User: The target is an HNH domain-containing protein: MSRRKTDNPSKKTCDMVDSRDGYRCVRCGRSLYAVSGSRHHRMLRKQAPKSIKHNVENLILLCGSGDTGCHGYVHANPAESYGKGWMVKSYEIPASKPLLTFHGWVLLHHDGTMAPYRMEKS
The starting design is an 84-residue minibinder: MRRLIRIAKRIVRRAMRYALRRRRGRYSRRYNRRMYRAIMRFFDSFDRYFAGNAEALEDLLYTVYYFIYVVANGRSPSSFIKND

Predicted starting complex, target first:
């Protein structure tokens, strides 16, 4: 008898994230059909409350796994990752945290859309 | 390279139409349109990012191949992306 945690995003959520990101790594732009990759939690699974953990704005596509590809780069460089929105602090809001992509800076909306992010006057 | 992108878009567009007609009712029309737009957006951004890059040809070929493959077999384009 085994107990498995199947705490993963729904199929609908996965489809929304994958199509939003164009089936590409958001950092380097490589097609995830050409190189393997996964849905990365910006606010990490262990830190995120259930109301955030699997939201589309908390999930981005990154190539690689473990210590390889952009996944490896993001986890090996936490200060840069938090600054560029690839990782999100537990006290921040993913939909309000700018994300640097290979197309530039964006905000990821809760409804699965995204928009360019620009510096705004206060 | 622009000719290859145009041909790839035409092939993918036709394969999607064929597969959606044979699989009518498996996915909503709104969902299918979203997938189609995402795939076309990939091809629309191709020149801006991948021009002169050998990896760009690899990305194009694999993306076209697997989209046709998953559509022809009634699988989601998301089926090859894993949860972290």
């Amino acid at each position: 008898m085994s107990r498995r945690k199947t705490d993963n995003p729904s199929k609908k959520t996965c489809d929304m994230v994958d199509s939003r990101d164009g089936y590409r790594c958001v950092r380097c732009g490589r097609s995830l059909y050409a190189v393997s990759g996964s849905r990365h939690h910006r606010m990490l699974r262990k830190q995120a409350p259930k109301s955030i953990k699997h939201n589309v704005e908390n999930l981005i596509l990154l190539c690689g796994s473990g210590d390889t590809g952009c996944h490896g780069y993001v986890h090996a460089n936490p200060a840069e990752s938090y600054g560029k929105g690839w990782m999100v602090k537990s006290y921040e809001i993913p939909a309000s945290k700018p994300l640097l992509t290979f197309h530039g800076w964006v905000l990821l909306h809760h409804d699965g859309t995204m928009a360019p992010y620009r510096m705004e006057k206060s | 390279m622009r000719r290859l992108i145009r041909i790839a878009k035409r092939i993918v567009r036709r394969a999607m139409r064929y597969a959606l007609r044979r699989r009518r009712g498996r996915y909503s029309r709104r969902y299918n349109r979203r997938m189609y737009r995402a795939i076309m957006r990939f091809f629309d951004s191709f020149d801006r990012y991948f021009a002169g890059n050998a990896e760009a040809l690899e990305d194009l070929l694999y993306t076209v191949y697997y989209f046709i493959y998953v559509v022809a077999n009634g699988r989601s384009p998301s089926s090859f992306i894993k949860n972290d």
Where do they meet?

Expert: The site spans the target's loop residues from Gly22 to Val35, a strand carrying Gly37 to Arg39, and neighbours including Asp18, Ser19, Arg45, His71 and Phe102. The binder presents its second and third helices and its C-terminal tail. All structures and outcomes here are computed predictions, untested by experiment.

User: Each step edits the baseline, the best design so far. Does R34K with T63S hurt or help binding?

Expert: It is predicted to hurt. Binder Arg34, in helix 2, grazes target Met16 and Ser19, while binder Thr63, in helix 3, hydrogen-bonds to target Ser31. The variant has no reliable pose, and neither edit can be blamed alone.

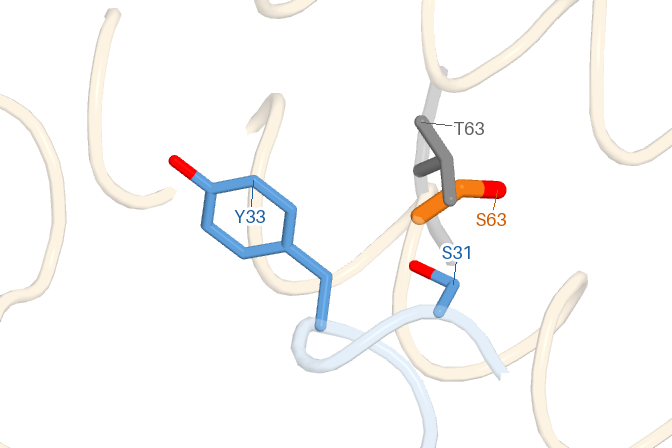
T63S laid onto the earlier pose, with the old side chain gray, the new one orange, and target Ser31 and Tyr33 blue. These views use one predicted model apiece and draw its polar contacts as dashes; the discussion ignores those that don't recur across predictions.

User: Y27M with E55M would impair recognition. True?

Expert: True, as modelled. Binder Tyr27 only brushes target Lys11, but binder Glu55 forms a salt bridge with target Arg30. Losing that charge may matter, though the edits come together and the new pose is uncertain.

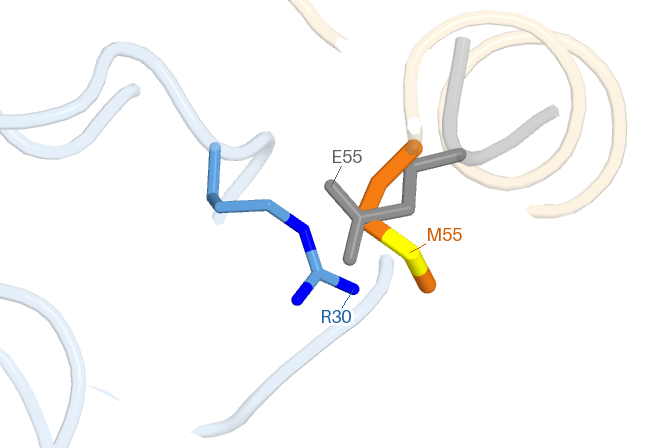
E55M beside target Arg30.

User: How does E58Q with S78F compare with the baseline in affinity?

Expert: It falls far short in the prediction. Binder Glu58 pairs with target Arg30, and Ser78 in the binder's tail hydrogen-bonds to target Asp15 and Asp18. Glutamine lacks the charge and phenylalanine the hydroxyl, so either could contribute. No dependable pose emerges.

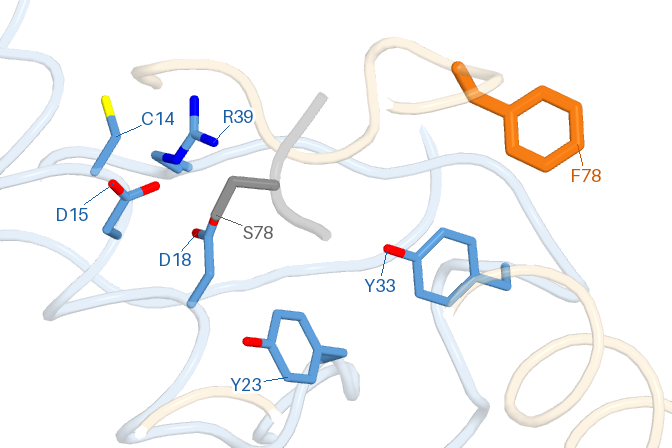
S78F laid onto the earlier pose, near target Asp15, Asp18, Tyr23 and Arg39.

User: Does A38D bind less well than the baseline?

Expert: No, it is predicted to bind far better and becomes the baseline. In binder helix 2, Ala38 rests against target Ser19 and Tyr23. The aspartate sits against target Gly22 and Tyr33 and hydrogen-bonds to that tyrosine. Binder Met35 and Ile39 also gain contact with it, suggesting that enclosing the ring outweighs losses such as binder Glu58's salt bridge to target Arg30.

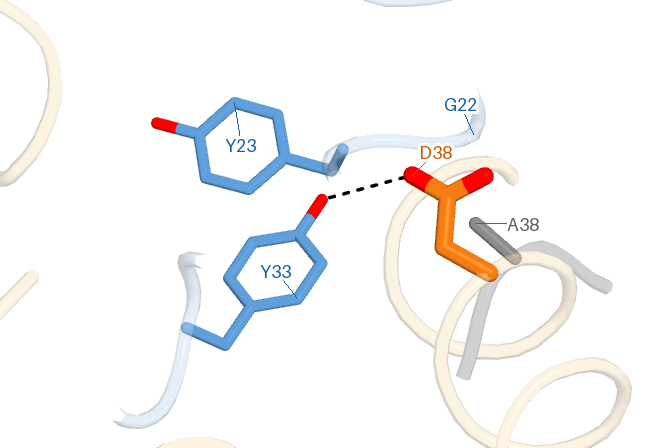
A38D with the old binder laid onto the new pose, near target Gly22, Tyr23 and Tyr33.

User: What is the expected effect of F80E with D84N?

Expert: They are expected to enhance binding, and both carry forward. In the binder's tail, Phe80 touches target Tyr33, Val35 and Ser36 and bonds to the backbone of Gly37, whereas Glu80 has no lasting contact. Binder Asn84 keeps the aspartate's hydrogen bonds to target Arg39, Arg45 and His71, and binder Ile81 gains contact with target Gly37. These contacts neither clearly explain the gain nor single out an edit.

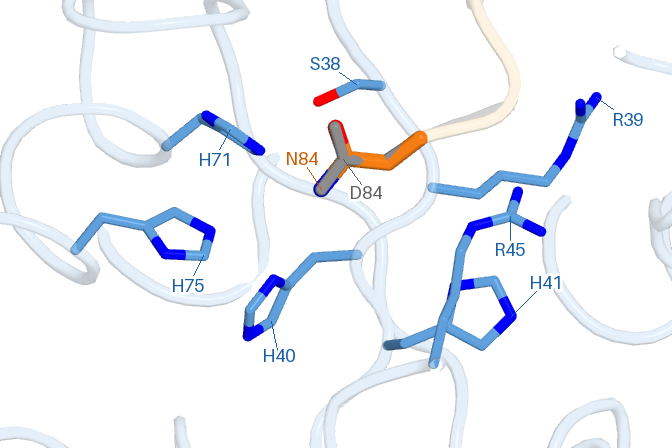
D84N among target Ser38, Arg39, Arg45 and His71.

User: Would you keep or drop T63S alone?

Expert: Drop it; predicted binding suffers greatly. Binder Thr63 now only skims target Ser31 and Ala34. Serine hydrogen-bonds to target Ser31 and meets Tyr33, so the contacts don't explain the loss. Threonine's methyl group may help seat helix 3.

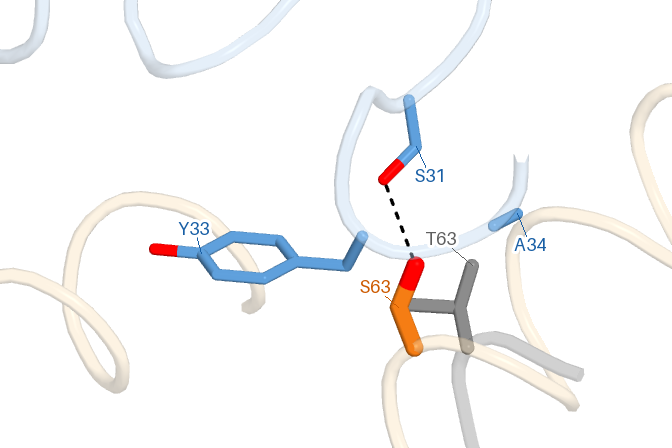
T63S beside target Ser31, Tyr33 and Ala34.

User: Say whether K82D hurts or helps.

Expert: Neither, by prediction, so the baseline stays. Both residues at this binder tail position form backbone hydrogen bonds with target Gly37 and Arg39. Such strand pairing doesn't use the side chain, which probably explains why reversing the charge is tolerated.

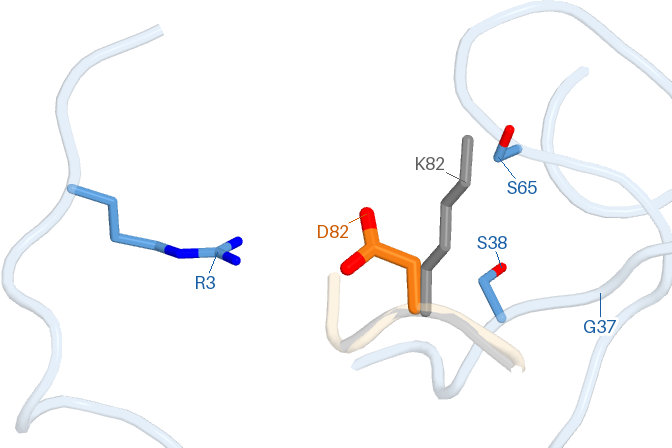
K82D near target Arg3, Gly37, Ser38 and Ser65.

User: Y66L would impair recognition. True?

Expert: True, modelled recognition weakens. Tyr66 in binder helix 3 lies against target Tyr33, and so does leucine. An aromatic ring may offer that tyrosine a broader, flatter partner.

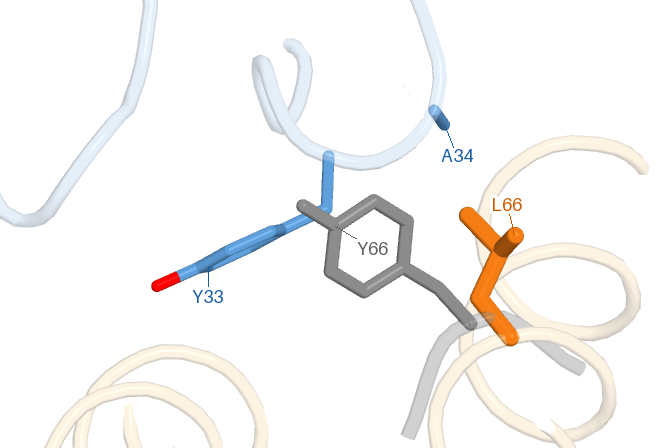
Y66L beside target Tyr33 and Ala34.

User: How does D59Y compare with the baseline?

Expert: Its predicted affinity falls far short. Asp59 in binder helix 3 forms a salt bridge with target Arg30 and touches Ala34. Tyrosine removes the charge and adds bulk, both plausible causes, though the variant cannot be placed reliably.

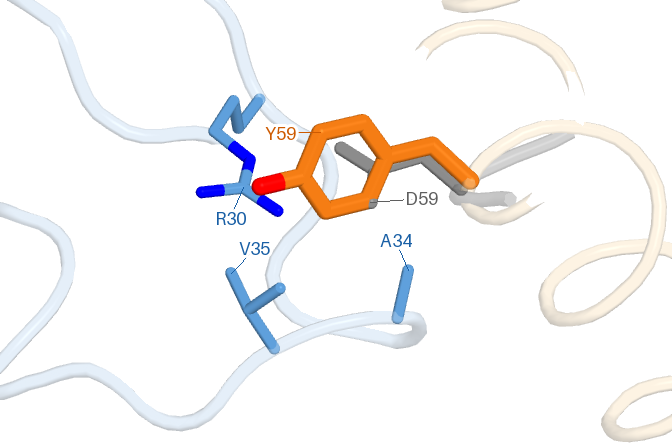
D59Y laid onto the earlier pose, near target Arg30, Ala34 and Val35.

User: Does M35W bind less well than the baseline?

Expert: Yes, far less well in the prediction. Met35 in binder helix 2 leans on target Tyr33. The variant's pose is unresolved, but a rigid indole may not fit where flexible methionine does.

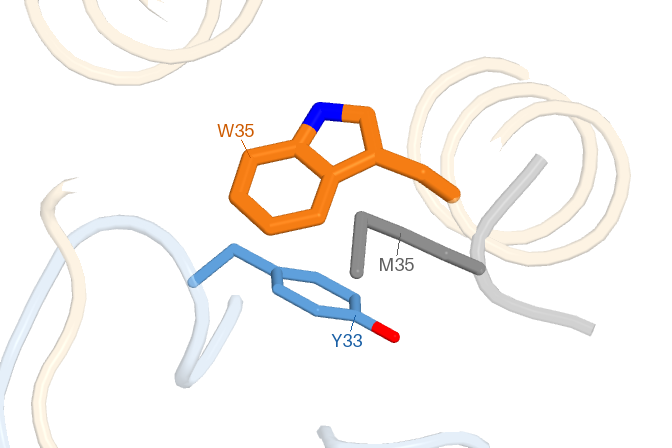
M35W beside target Tyr33.

User: What is the expected effect of S45P with R48H?

Expert: They are expected to diminish binding sharply. In binder helix 2, proline loses Ser45's hydrogen bond to target Arg24, while position 48 trades a faint touch on target His103 for one on Phe102. Binder Asp47 gains a salt bridge to target Arg24, apparently not enough. Proline could also distort the helix, but its effect isn't isolated.

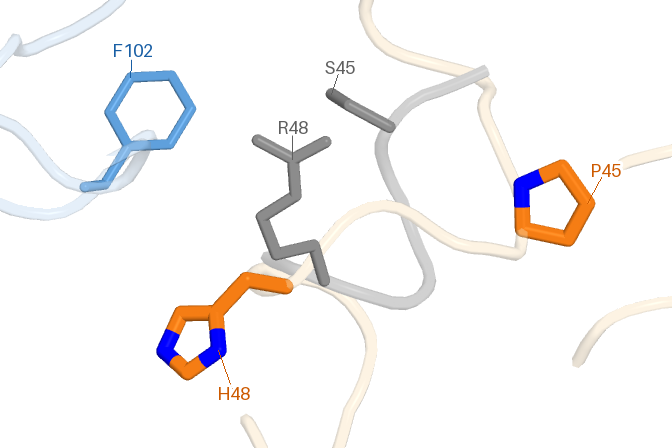
S45P and R48H with the old binder laid onto the new pose, near target Phe102.

User: Would you keep or drop Y66K?

Expert: Drop it; computed binding suffers. Binder Tyr66 rests on target Tyr33, which lysine hardly reaches, and binder Ile81 loses contact with target Gly37. As with leucine, the missing ring is a likely cause.

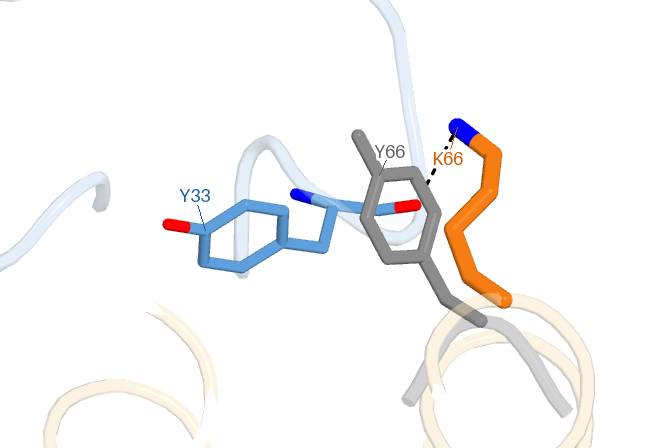
Y66K beside target Tyr33.

User: Does F42H with N84G hurt or help?

Expert: It hurts predicted binding. Phe42 in binder helix 2 lies against target Arg24 and Ser31. Histidine keeps those contacts, adds target Tyr33 and hydrogen-bonds to the backbone of Gly22. At the binder's end, glycine keeps Asn84's backbone bonds but loses target His71. That loss or the more polar ring could be responsible.

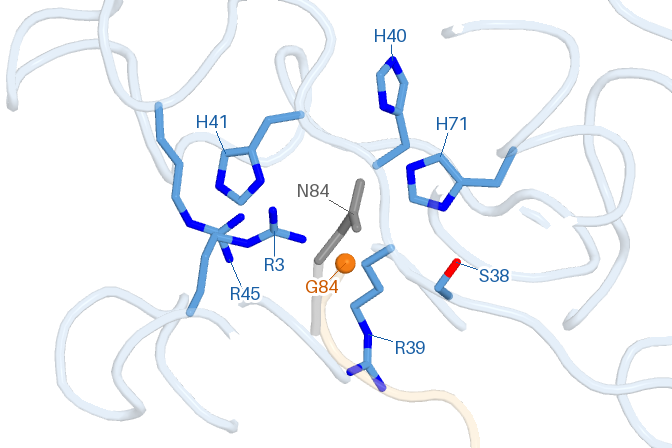
N84G among target Ser38, Arg39, Arg45 and His71.

User: Y31R would impair recognition. True?

Expert: Not true; recognition is predicted to improve, and Y31R joins the baseline. Neither tyrosine nor arginine at this spot in binder helix 2 holds a persistent target contact, so the contacts leave the gain unexplained.

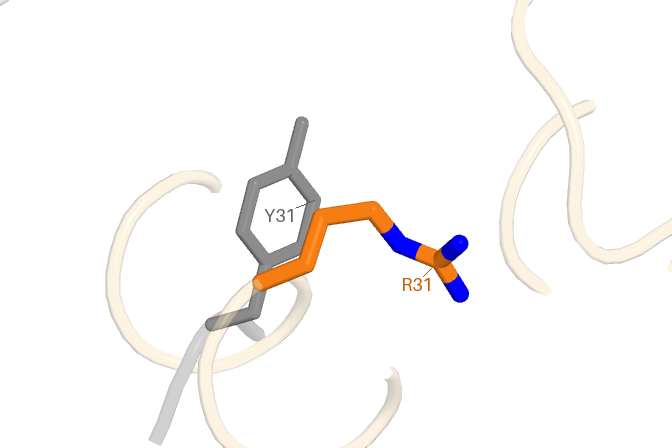
Y31R, with no target residue close enough to be drawn.

User: How does F46Y with Y66I compare with the baseline?

Expert: It falls far short in modelled affinity, with no trustworthy pose. Binder Phe46 has no stable target contact, while binder Tyr66 meets target Tyr33. Losing that ring fits the earlier replacements, but a new hydroxyl at position 46 might also disturb the binder's own packing.

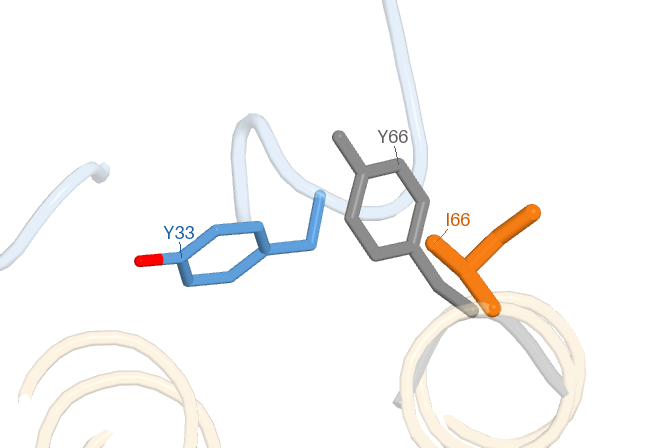
Y66I laid onto the earlier pose, beside target Tyr33.

User: Does V70L bind less well than the baseline?

Expert: Yes, far less well, as computed. Val70 in binder helix 3 makes no lasting target contact. Leucine reaches target Tyr33, while binder Ile81 loses target Gly37. The longer side chain may crowd the tyrosine and shift the tail.

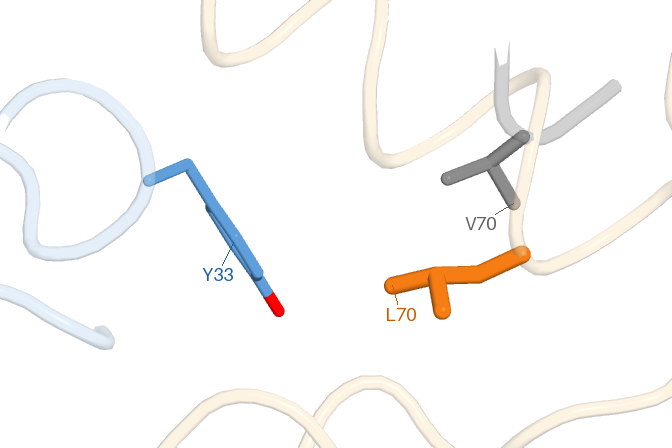
V70L beside target Tyr33.

User: What is the expected effect of K82D on this baseline?

Expert: Essentially none is expected, so the binder keeps Lys82. The backbone bonds to target Gly37 and Arg39 again survive. Binder Tyr49 moves from target Phe102 to Gly29 and Arg30, with no evident net effect.

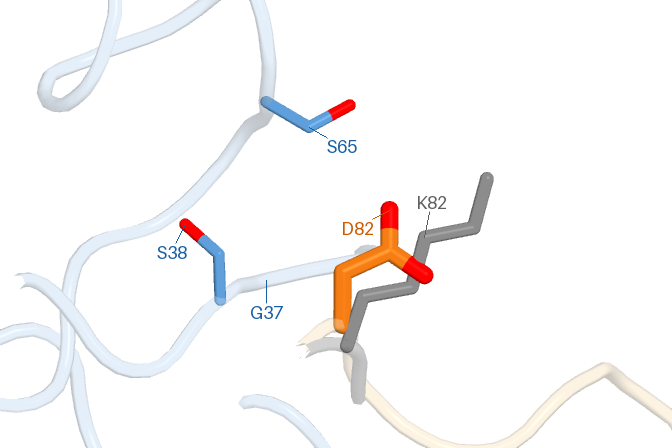
K82D near target Gly37, Ser38 and Ser65.

User: Would you keep or drop D59E?

Expert: Drop it; predicted binding suffers. Glutamate retains binder Asp59's salt bridge to target Arg30 and its contact with Ala34, and adds target Val35. Charge alone therefore seems insufficient, and aspartate's shorter reach may fit better.

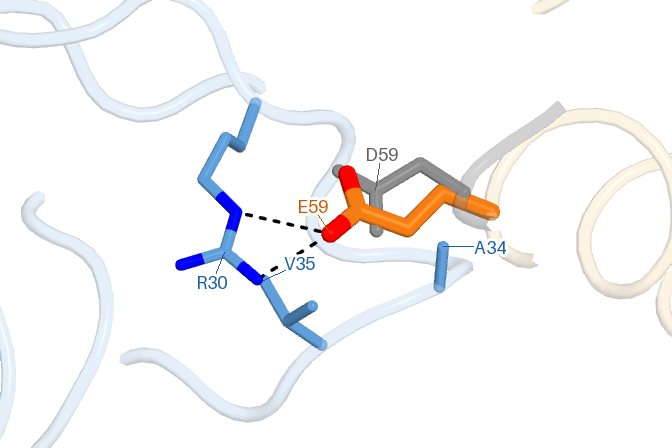
D59E beside target Arg30, Ala34 and Val35.

User: Say whether T63W hurts or helps.

Expert: It is predicted to hurt badly. Binder Thr63 lightly touches target Ser31, Tyr33 and Ala34, and tryptophan yields no credible pose. It may be too large, and since serine also fares poorly, threonine's particular shape seems to matter.

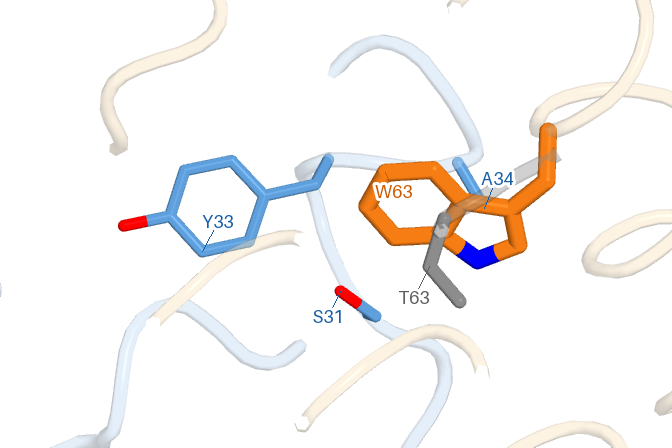
T63W laid onto the earlier pose, near target Ser31, Tyr33 and Ala34.

User: Which design is best overall?

Expert: The one carrying Y31R, A38D, F80E and D84N. It is predicted to bind far better than the start, with a confidently modelled interface.

Its sequence is: MRRLIRIAKRIVRRAMRYALRRRRGRYSRRRNRRMYRDIMRFFDSFDRYFAGNAEALEDLLYTVYYFIYVVANGRSPSSEIKNN

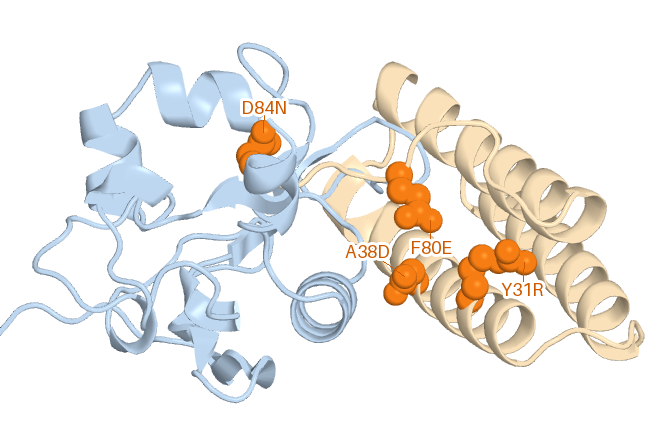
The whole final complex, with the target pale blue, the binder pale orange, and side chains that differ from the start as orange spheres.

User: What does this target want from a binder?

Expert: The predictions favor a snug surround for target Tyr33: a hydrogen-bonding aspartate at binder position 38, hydrophobic Met35 and Ile39, and an aromatic Tyr66. They favor a short acid at binder position 59 facing target Arg30, with threonine at binder position 63. Arginine is preferred to tyrosine at binder position 31, for reasons the contacts don't show.

Other contacts appear in the model without being tested singly. Binder Phe42 and Ser45 meet target Arg24, and binder Tyr49 meets target Phe102 and His103. In the tail, binder Ile81 nestles among target Tyr23, Leu32 and Leu61, and binder Asn84 reaches target His71. Binder position 82 pairs with the target strand through its backbone and accepts lysine or aspartate.

The predictions argue against extra bulk at binder positions 35, 59, 63 and 70, shrinking Thr63, removing the ring at 66, and possibly proline in helix 2. Added contacts alone don't ensure better predicted binding, as T63S, V70L and D59E show.